Biochemist: This site on an ACB domain-containing protein from Bacteroidota mixes greasy helical surfaces with polar loops and charges of both signs. How does a 67-residue minibinder cover it without stranding polar groups away from water?

The target sequence is: MTGFFFNFAINNHPEPMEKEVLEKEFWKHVEIGNQMPTQTADNMLIAYGFFKQATEGDNIHPRPNESSNVIQTFKHNSWSRLEGMPKETAMKKYIAHIQKMIEESIEEGRM

The starting binder is: SKLLDFSPENLASDRFIRYFLRQGREEVARLRRRGKTQAQVNAFRKQHDKFIGQLREALARKRARAQ

Predicted structure:
Amino acid sequence: MTGFFFNFAINNHPEPMEKEVLEKEFWKHVEIGNQMPTQTADNMLIAYGFFKQATEGDNIHPRPNESSNVIQTFKHNSWSRLEGMPKETAMKKYIAHIQKMIEESIEEGRM
Amino acid sequence: SKLLDFSPENLASDRFIRYFLRQGREEVARLRRRGKTQAQVNAFRKQHDKFIGQLREALARKRARAQ
């Protein structure tokens, strides 16, 4: 359903209005994610990576120290591997990822 | 937010433990490719063993509650 809004049904001059609609839809899906039950670890790290790429762009932070909590390293890696992905693409992928997780949960009876 | 909640309690499952065991091995390989010392690799392994242990303890608690 969410992808329907991005089919240019509104107009053919996409830049500011399509971007604004995408950003609103992205933040709506962030809120949905905040309310989701526990997901698998890989799905959570994938969502984290897309979220950081969408909101901050390429990861410019140094890798965590080897004595740090390892989850910080895995989070860093999941974001860094998206280097070069445009923010708008990351928003679309985050939205799609939330929808995929919802579909998986319904099929499994968890949601 | 539970989707972005990376606490051991939220991450405790057999599938997650297997996933992070693989991720730990991949990180060790990355550290070695980046020229890290054996001491730096061992520091990571120590923290990784601690993290896996926390997940196992959290999973055991979940299983006890379900009984």
């Amino acid at each position: 359903m969410t992808g329907f809004f991005f089919n240019f049904a509104i107009n053919n001059h996409p830049e500011p209005m399509e971007k604004e609609v995408l950003e609103k839809e992205f933040w709506k899906h962030v809120e949905i994610g905040n309310q989701m039950p526990t997901q698998t670890a890989d799905n959570m790290l994938i969502a984290y990576g897309f979220f950081k790429q969408a909101t901050e762009g390429d990861n410019i932070h140094p890798r965590p120290n080897e004595s740090s909590n390892v989850i910080q390293t895995f989070k860093h890696n999941s974001w860094s591997r998206l280097e070069g992905m445009p923010k708008e693409t990351a928003m679309k992928k985050y939205i799609a990822h939330i929808q995929k997780m919802i579909e998986e949960s319904i099929e499994e009876g968890r949601m | 937010s539970k989707l972005l909640d990376f606490s051991p309690e939220n991450l405790a499952s057999d599938r997650f433990i297997r996933y992070f065991l693989r991720q730990g091995r991949e990180e060790v390989a990355r550290l070695r490719r980046r020229g890290k010392t054996q001491a730096q690799v061992n520091a990571f392994r120590k923290q990784h063993d601690k993290f896996i242990g926390q997940l196992r303890e959290a999973l055991a608690r979940k299983r006890a509650r379900a009984q």

Structural biologist: We can compare variants, though every structure and outcome here is computed, not measured. Each round is judged against the reference, the best design so far. Residues belong to the binder unless I assign them to the target.

Biochemist: Does Y19M reduce how well the binder holds onto the target?

Structural biologist: No, the predicted hold is about the same. Tyrosine in the first helix lies against target D42 and L45, while methionine meets target A41 instead. One modest contact may compensate for another, and Y19 stays.

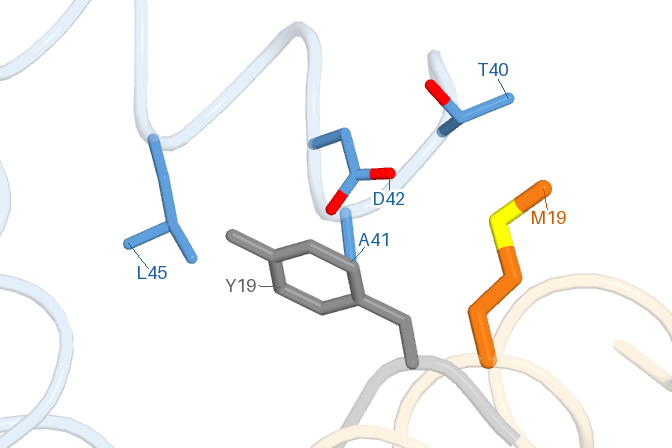
Y19M near target A41, D42 and L45, with the old side chain gray, the new one orange and target residues blue. Only one of the repeated predictions is pictured each time, with dashes for its possible hydrogen bonds; the text counts only contacts that most of the models share.

Biochemist: True or false: F51Y changes binding very little.

Structural biologist: True, as modelled. Either ring on the second helix covers target V70 and I71. Tyrosine also reaches target N69, but a few contacts elsewhere lapse. The reference keeps F51.

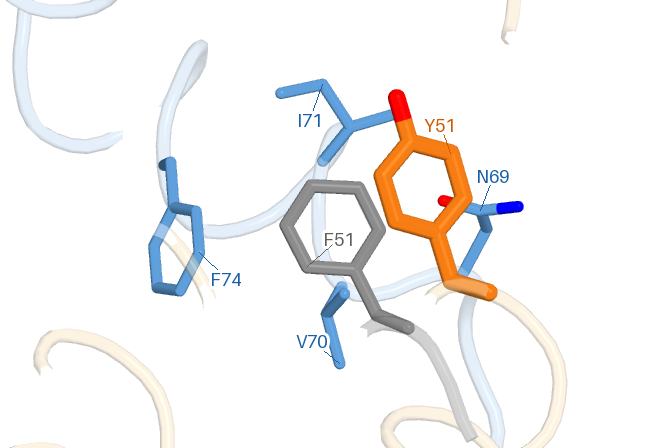
F51Y beside target N69, V70 and I71.

Biochemist: Tell me whether Q47E affects binding.

Structural biologist: It isn't predicted to. Both side chains rest against S67 in a target loop, and the new charge finds no salt bridge. Q47 remains.

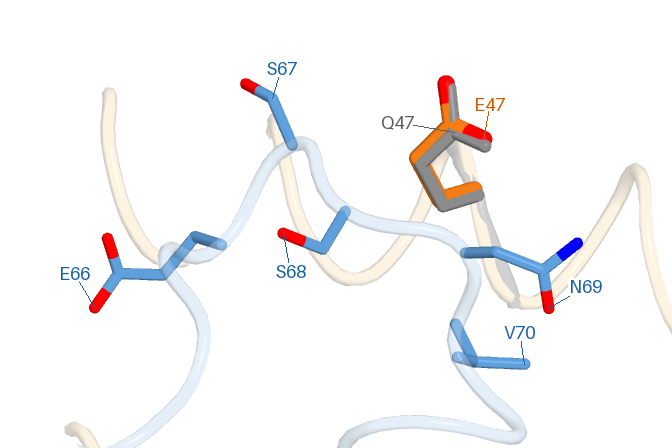
Q47E with target E66, S67 and S68.

Biochemist: Were the binder to carry S1N, how would it fare?

Structural biologist: Its expected binding is on par with the reference. Serine and asparagine both hydrogen-bond to target N34 from the tip of the chain, so the substitution adds little and is left out.

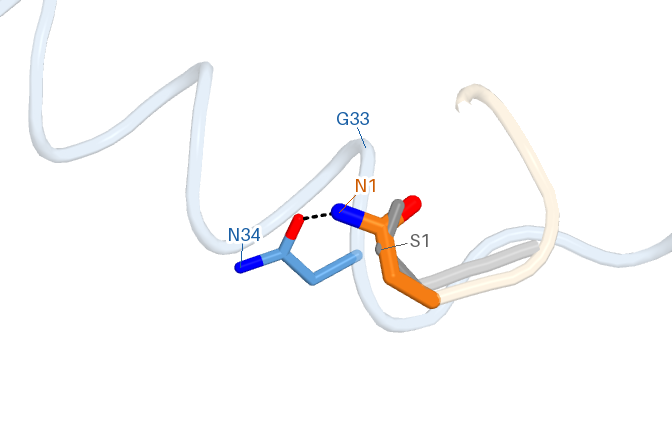
S1N next to target G33 and N34.

Biochemist: Does Q23L loosen the binder's hold?

Structural biologist: No, the predicted hold becomes firmer. This first-helix position touches target F74 before and after, but leucine offers that ring a hydrocarbon surface in place of a polar amide, which is probably costlier to take out of water. Q23L enters the reference.

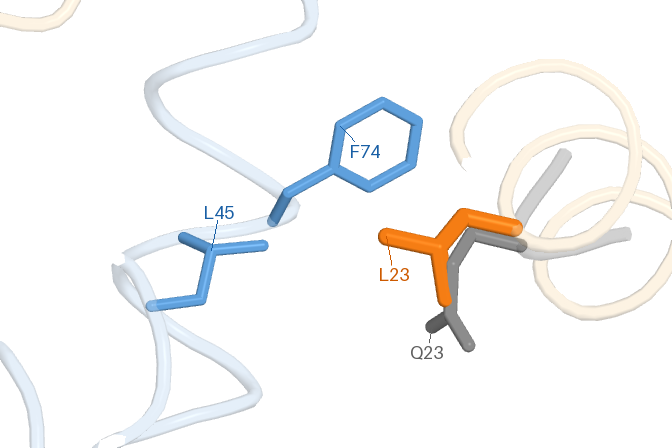
Q23L with target L45 and F74.

Biochemist: True or false: L3V/E27Y/R34E makes little difference.

Structural biologist: False; computed binding improves. In the N-terminal loop, V3 keeps the backbone hydrogen bond to target G33 and the contact with target M101, exchanging target Q39, M44 and A47 for M36 and I98. On the first helix, Y27 replaces a salt bridge to target R63 with a hydrogen bond, loses the bond to target N77 and reaches target F74. E34 turns a like-charge encounter with target R63 into a salt bridge. All three carry forward, though this round cannot divide the credit.

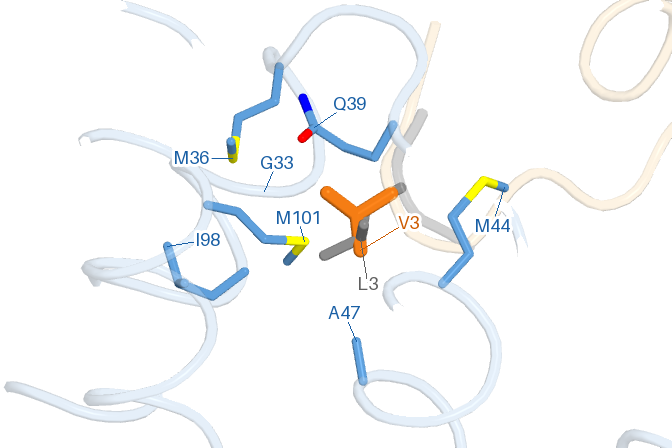
L3V among target G33, M36, M44, I98 and M101.

Biochemist: Tell me whether the reversal Y27E affects binding.

Structural biologist: It seems to: predicted binding weakens. Glutamate still touches target T73 and bonds to target N77, but gives up target F74 and R63. Its earlier salt bridge does not return with E34 present, so it may bring a charge into the interface uncompensated. Y27 stays.

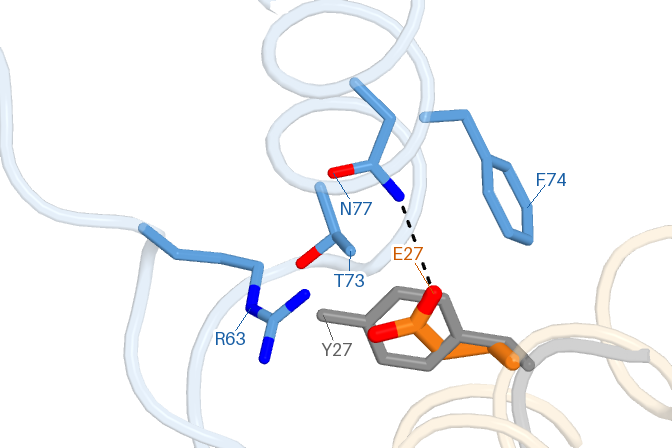
Y27E amid target R63, T73, F74 and N77.

Biochemist: How would the binder fare with E34R?

Structural biologist: Far worse than the reference, by prediction. The salt bridge to target R63 gives way to two neighboring positive charges, and Y27 loses its hydrogen bond to that arginine too. This single substitution argues that charge pairing matters here, and E34 is retained.

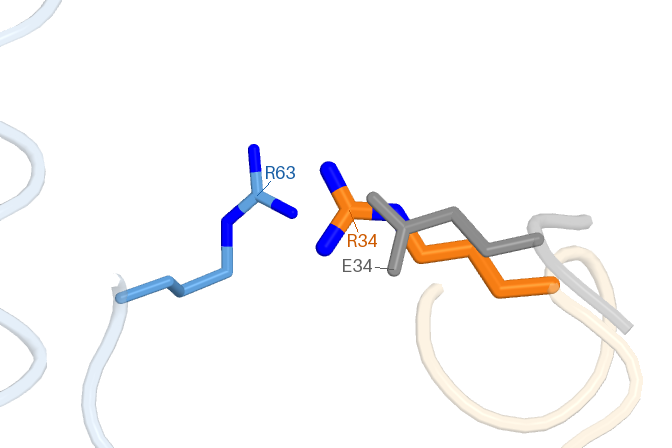
E34R beside target R63.

Biochemist: Does F16N reduce the hold on the target?

Structural biologist: No, the modelled hold becomes much firmer. Phenylalanine, early in the first helix, spreads over target T38, Q39, T40, A41 and M44. Asparagine touches only T40 and A41 of those, but hydrogen-bonds to the backbone of target A41. A compact amide probably suits this largely polar edge better than a bulky ring. N16 joins the reference.

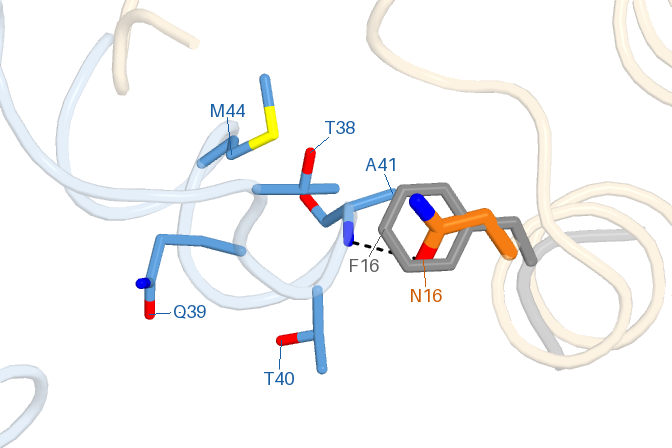
F16N against target T38, Q39, T40, A41 and M44.

Biochemist: True or false: L4V/N16S/Y19M leaves binding much as it is.

Structural biologist: False; predicted binding deteriorates. V4 no longer fills the loop's place against target A47, Y48 and F51, S16 loses the bond to target A41, and M19 lets go of target L45. Y19M was neutral earlier, so I suspect the shortened side chains at 4 and 16, but neither is isolated. None is kept.

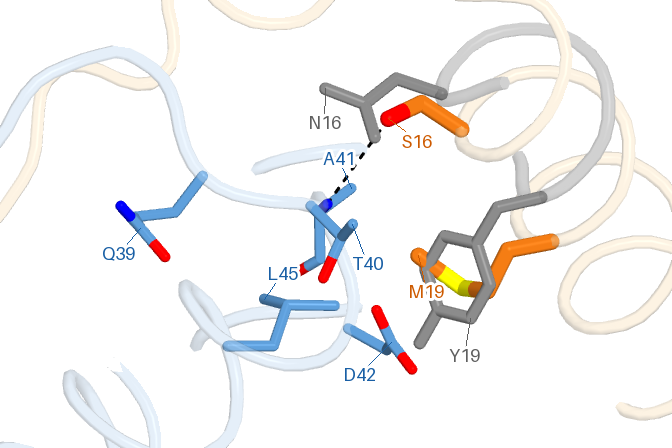
Y19M and N16S near target T40, A41, D42 and L45.

Biochemist: Tell me whether Q40Y has an effect.

Structural biologist: It doesn't appear to in the predictions. Either side chain on the second helix leans on target E66. K36 loses its salt bridge to that glutamate without evident net cost, which suggests that salt bridges differ in value. Q40 stays.

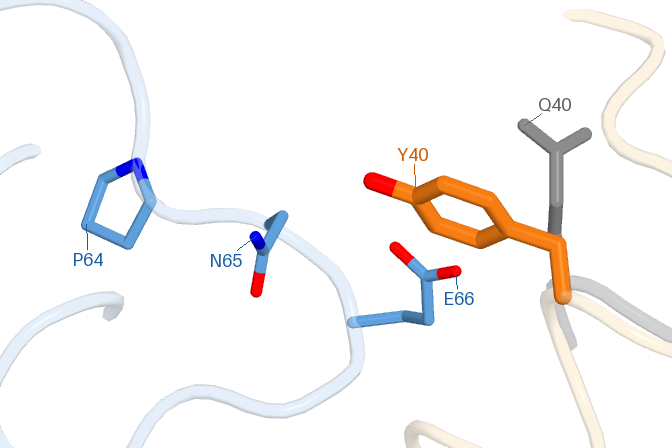
Q40Y alongside target P64, N65 and E66.

Biochemist: Were the binder to carry K2A/Y27Q/R30D, how would it compare?

Structural biologist: Predicted binding is level with the reference, which stands. Position 2 only grazes the target either way. Q27 keeps target T73, drops target R63 and F74, and bonds to target N77. D30 gives up arginine's bond to target N77 but also ends its like-charge encounter with target R63, so gains and losses may cancel.

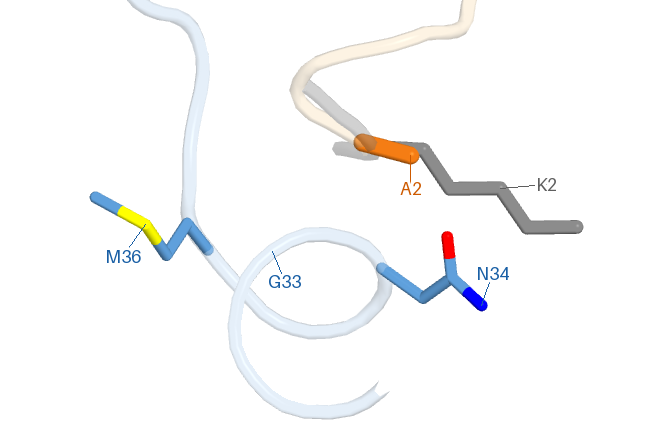
K2A near target G33, N34 and M36.

Biochemist: Does D5L/F6Y/K36I weaken the hold?

Structural biologist: Yes, the computed hold is reduced. L5 gains target M44, but Y6 loses target Y48, and nearby V3 loses target G33 and M36, backbone bond included. Between the helices, I36 trades the salt bridge with target E66 for contact with target R63. A disturbed N-terminal loop is a plausible cause, though no one substitution can be blamed. The set is dropped.

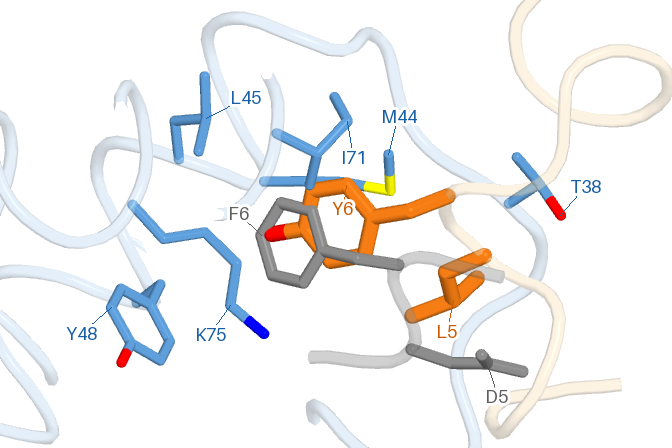
F6Y and D5L with target M44, L45, Y48, I71 and K75.

Biochemist: True or false: N16H/L23V/R30E changes binding very little.

Structural biologist: False; modelled binding worsens. H16 bonds to the backbone of target Q39 and A41, and V23 still touches target F74, but F44 loses its contact with that ring. E30 has no stable partner. Thinner packing around target F74 may be responsible, and the extra backbone bond does not rescue the combination. The reference stands.

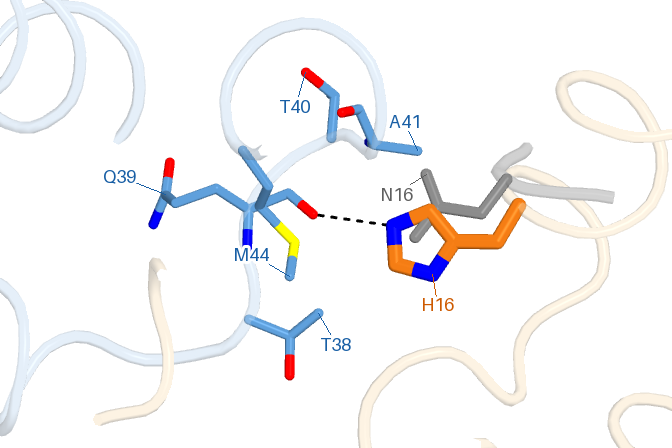
N16H beside target Q39, T40 and A41.

Biochemist: Tell me whether K2A alone affects binding.

Structural biologist: It isn't expected to. Lysine merely brushes the target, and alanine settles against target N34. The long charged side chain seems to contribute little, but removing it brings no advantage, so K2 remains.

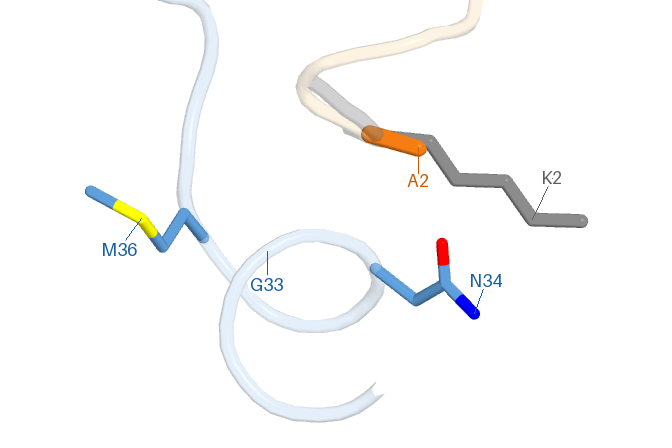
K2A with target G33, N34 and M36.

Biochemist: How would a binder with S1D/N16L/L23H fare?

Structural biologist: Its predicted binding is far worse. D1 gains a backbone hydrogen bond to target N34, but leucine at 16 cannot make asparagine's bond to target A41. H23 sets a more polar group against target F74, and F44 loses that ring. Positions 16 and 23 both seem chemically mismatched, although their shares are unknown. Nothing carries forward.

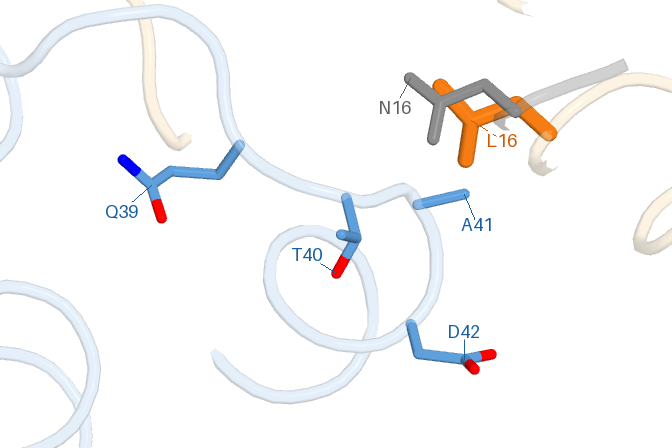
N16L near target Q39, T40, A41 and D42.

Biochemist: Does Y27Q by itself reduce the hold?

Structural biologist: No, the predicted hold is essentially unaffected. Glutamine exchanges tyrosine's contacts with target R63, T73 and F74 for a hydrogen bond to target N77. Glutamate makes that bond too yet fares worse, so its charge is a likelier liability than the missing ring. The reference keeps Y27.

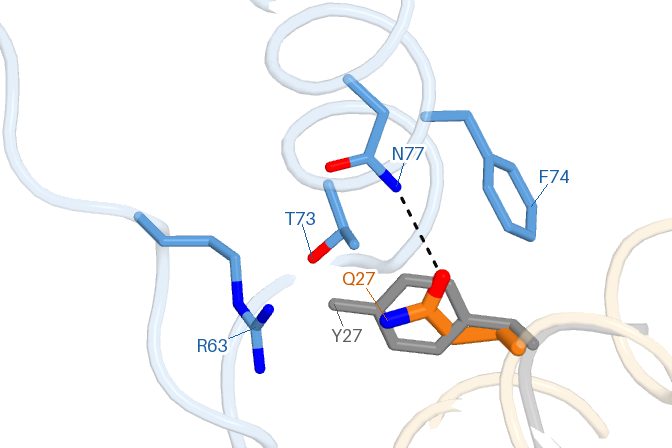
Y27Q among target R63, T73, F74 and N77.

Biochemist: True or false: S1Y/F6Y/L11I hardly alters binding.

Structural biologist: False; computed binding declines. Y1 only skims target N34, and I11 preserves the contact with target M44. Y6 bonds to the backbone of target M44 and L45 but loses target Y48, while L4 loses target A47. Both sets containing F6Y fare worse, hinting that a hydroxyl fits poorly here, though it is never tested alone. These are left out.

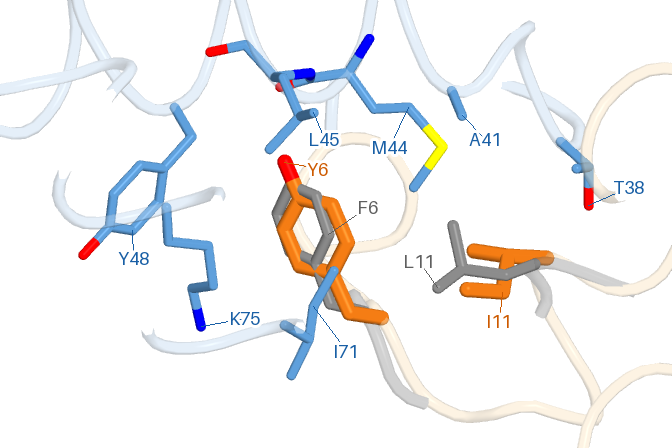
F6Y and L11I around target M44, L45, Y48 and I71.

Biochemist: Tell me whether V3L/Y19F/R30D affects binding.

Structural biologist: Not appreciably, as modelled. L3 returns to target Q39, M44 and A47, giving up target M36, I98 and the backbone bond to target G33. F19 keeps tyrosine's contacts, suggesting that the hydroxyl is dispensable, and D30 makes no lasting contact. The reference is unchanged.

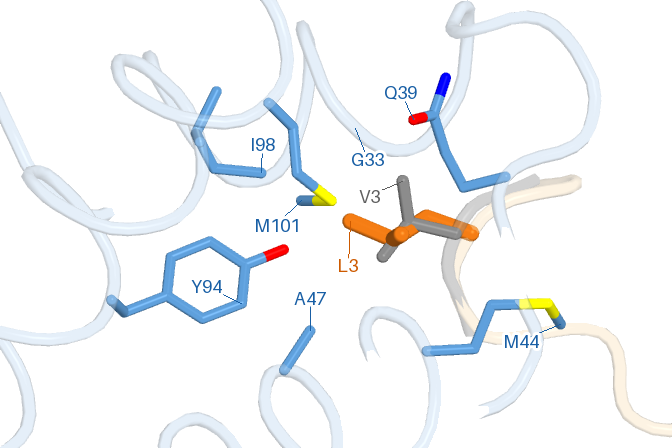
V3L amid target G33, M44, A47, I98 and M101.

Biochemist: Which design ranks best overall?

Structural biologist: The one carrying L3V/F16N/Q23L/E27Y/R34E. It is predicted to bind far better than the start, with a confidently modelled interface.

Its sequence is: SKVLDFSPENLASDRNIRYFLRLGREYVARLRREGKTQAQVNAFRKQHDKFIGQLREALARKRARAQ

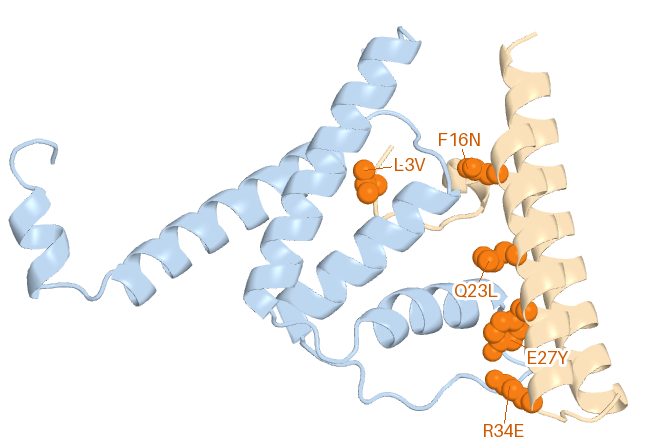
The whole final complex, with the target pale blue, the binder pale orange and side chains that differ from the start as orange spheres.

Biochemist: What does this target want from a binder?

Structural biologist: The predictions favor nonpolar side chains in two patches. In the N-terminal loop, valine or leucine at 3 reaches target M101, while L4, F6 and L11 cover the target helix around M44 and Y48. From the binder's helices, F20, L23, F44 and F51 cover target V70, I71 and F74, with leucine preferred to glutamine at 23.

Around those patches they favor matched polar groups: asparagine at 16 for the backbone of target A41, glutamate at 34 for target R63, and uncharged tyrosine or glutamine at 27. Positions 2, 19, 40 and 47 tolerate the single substitutions tried.

They disfavor arginine at 34 and phenylalanine at 16 most strongly, and also glutamate at 27 alongside E34. Less certainly, because the evidence comes from combined substitutions, they argue against shortening L4, adding a hydroxyl to F6, or placing a smaller or more polar side chain at 23.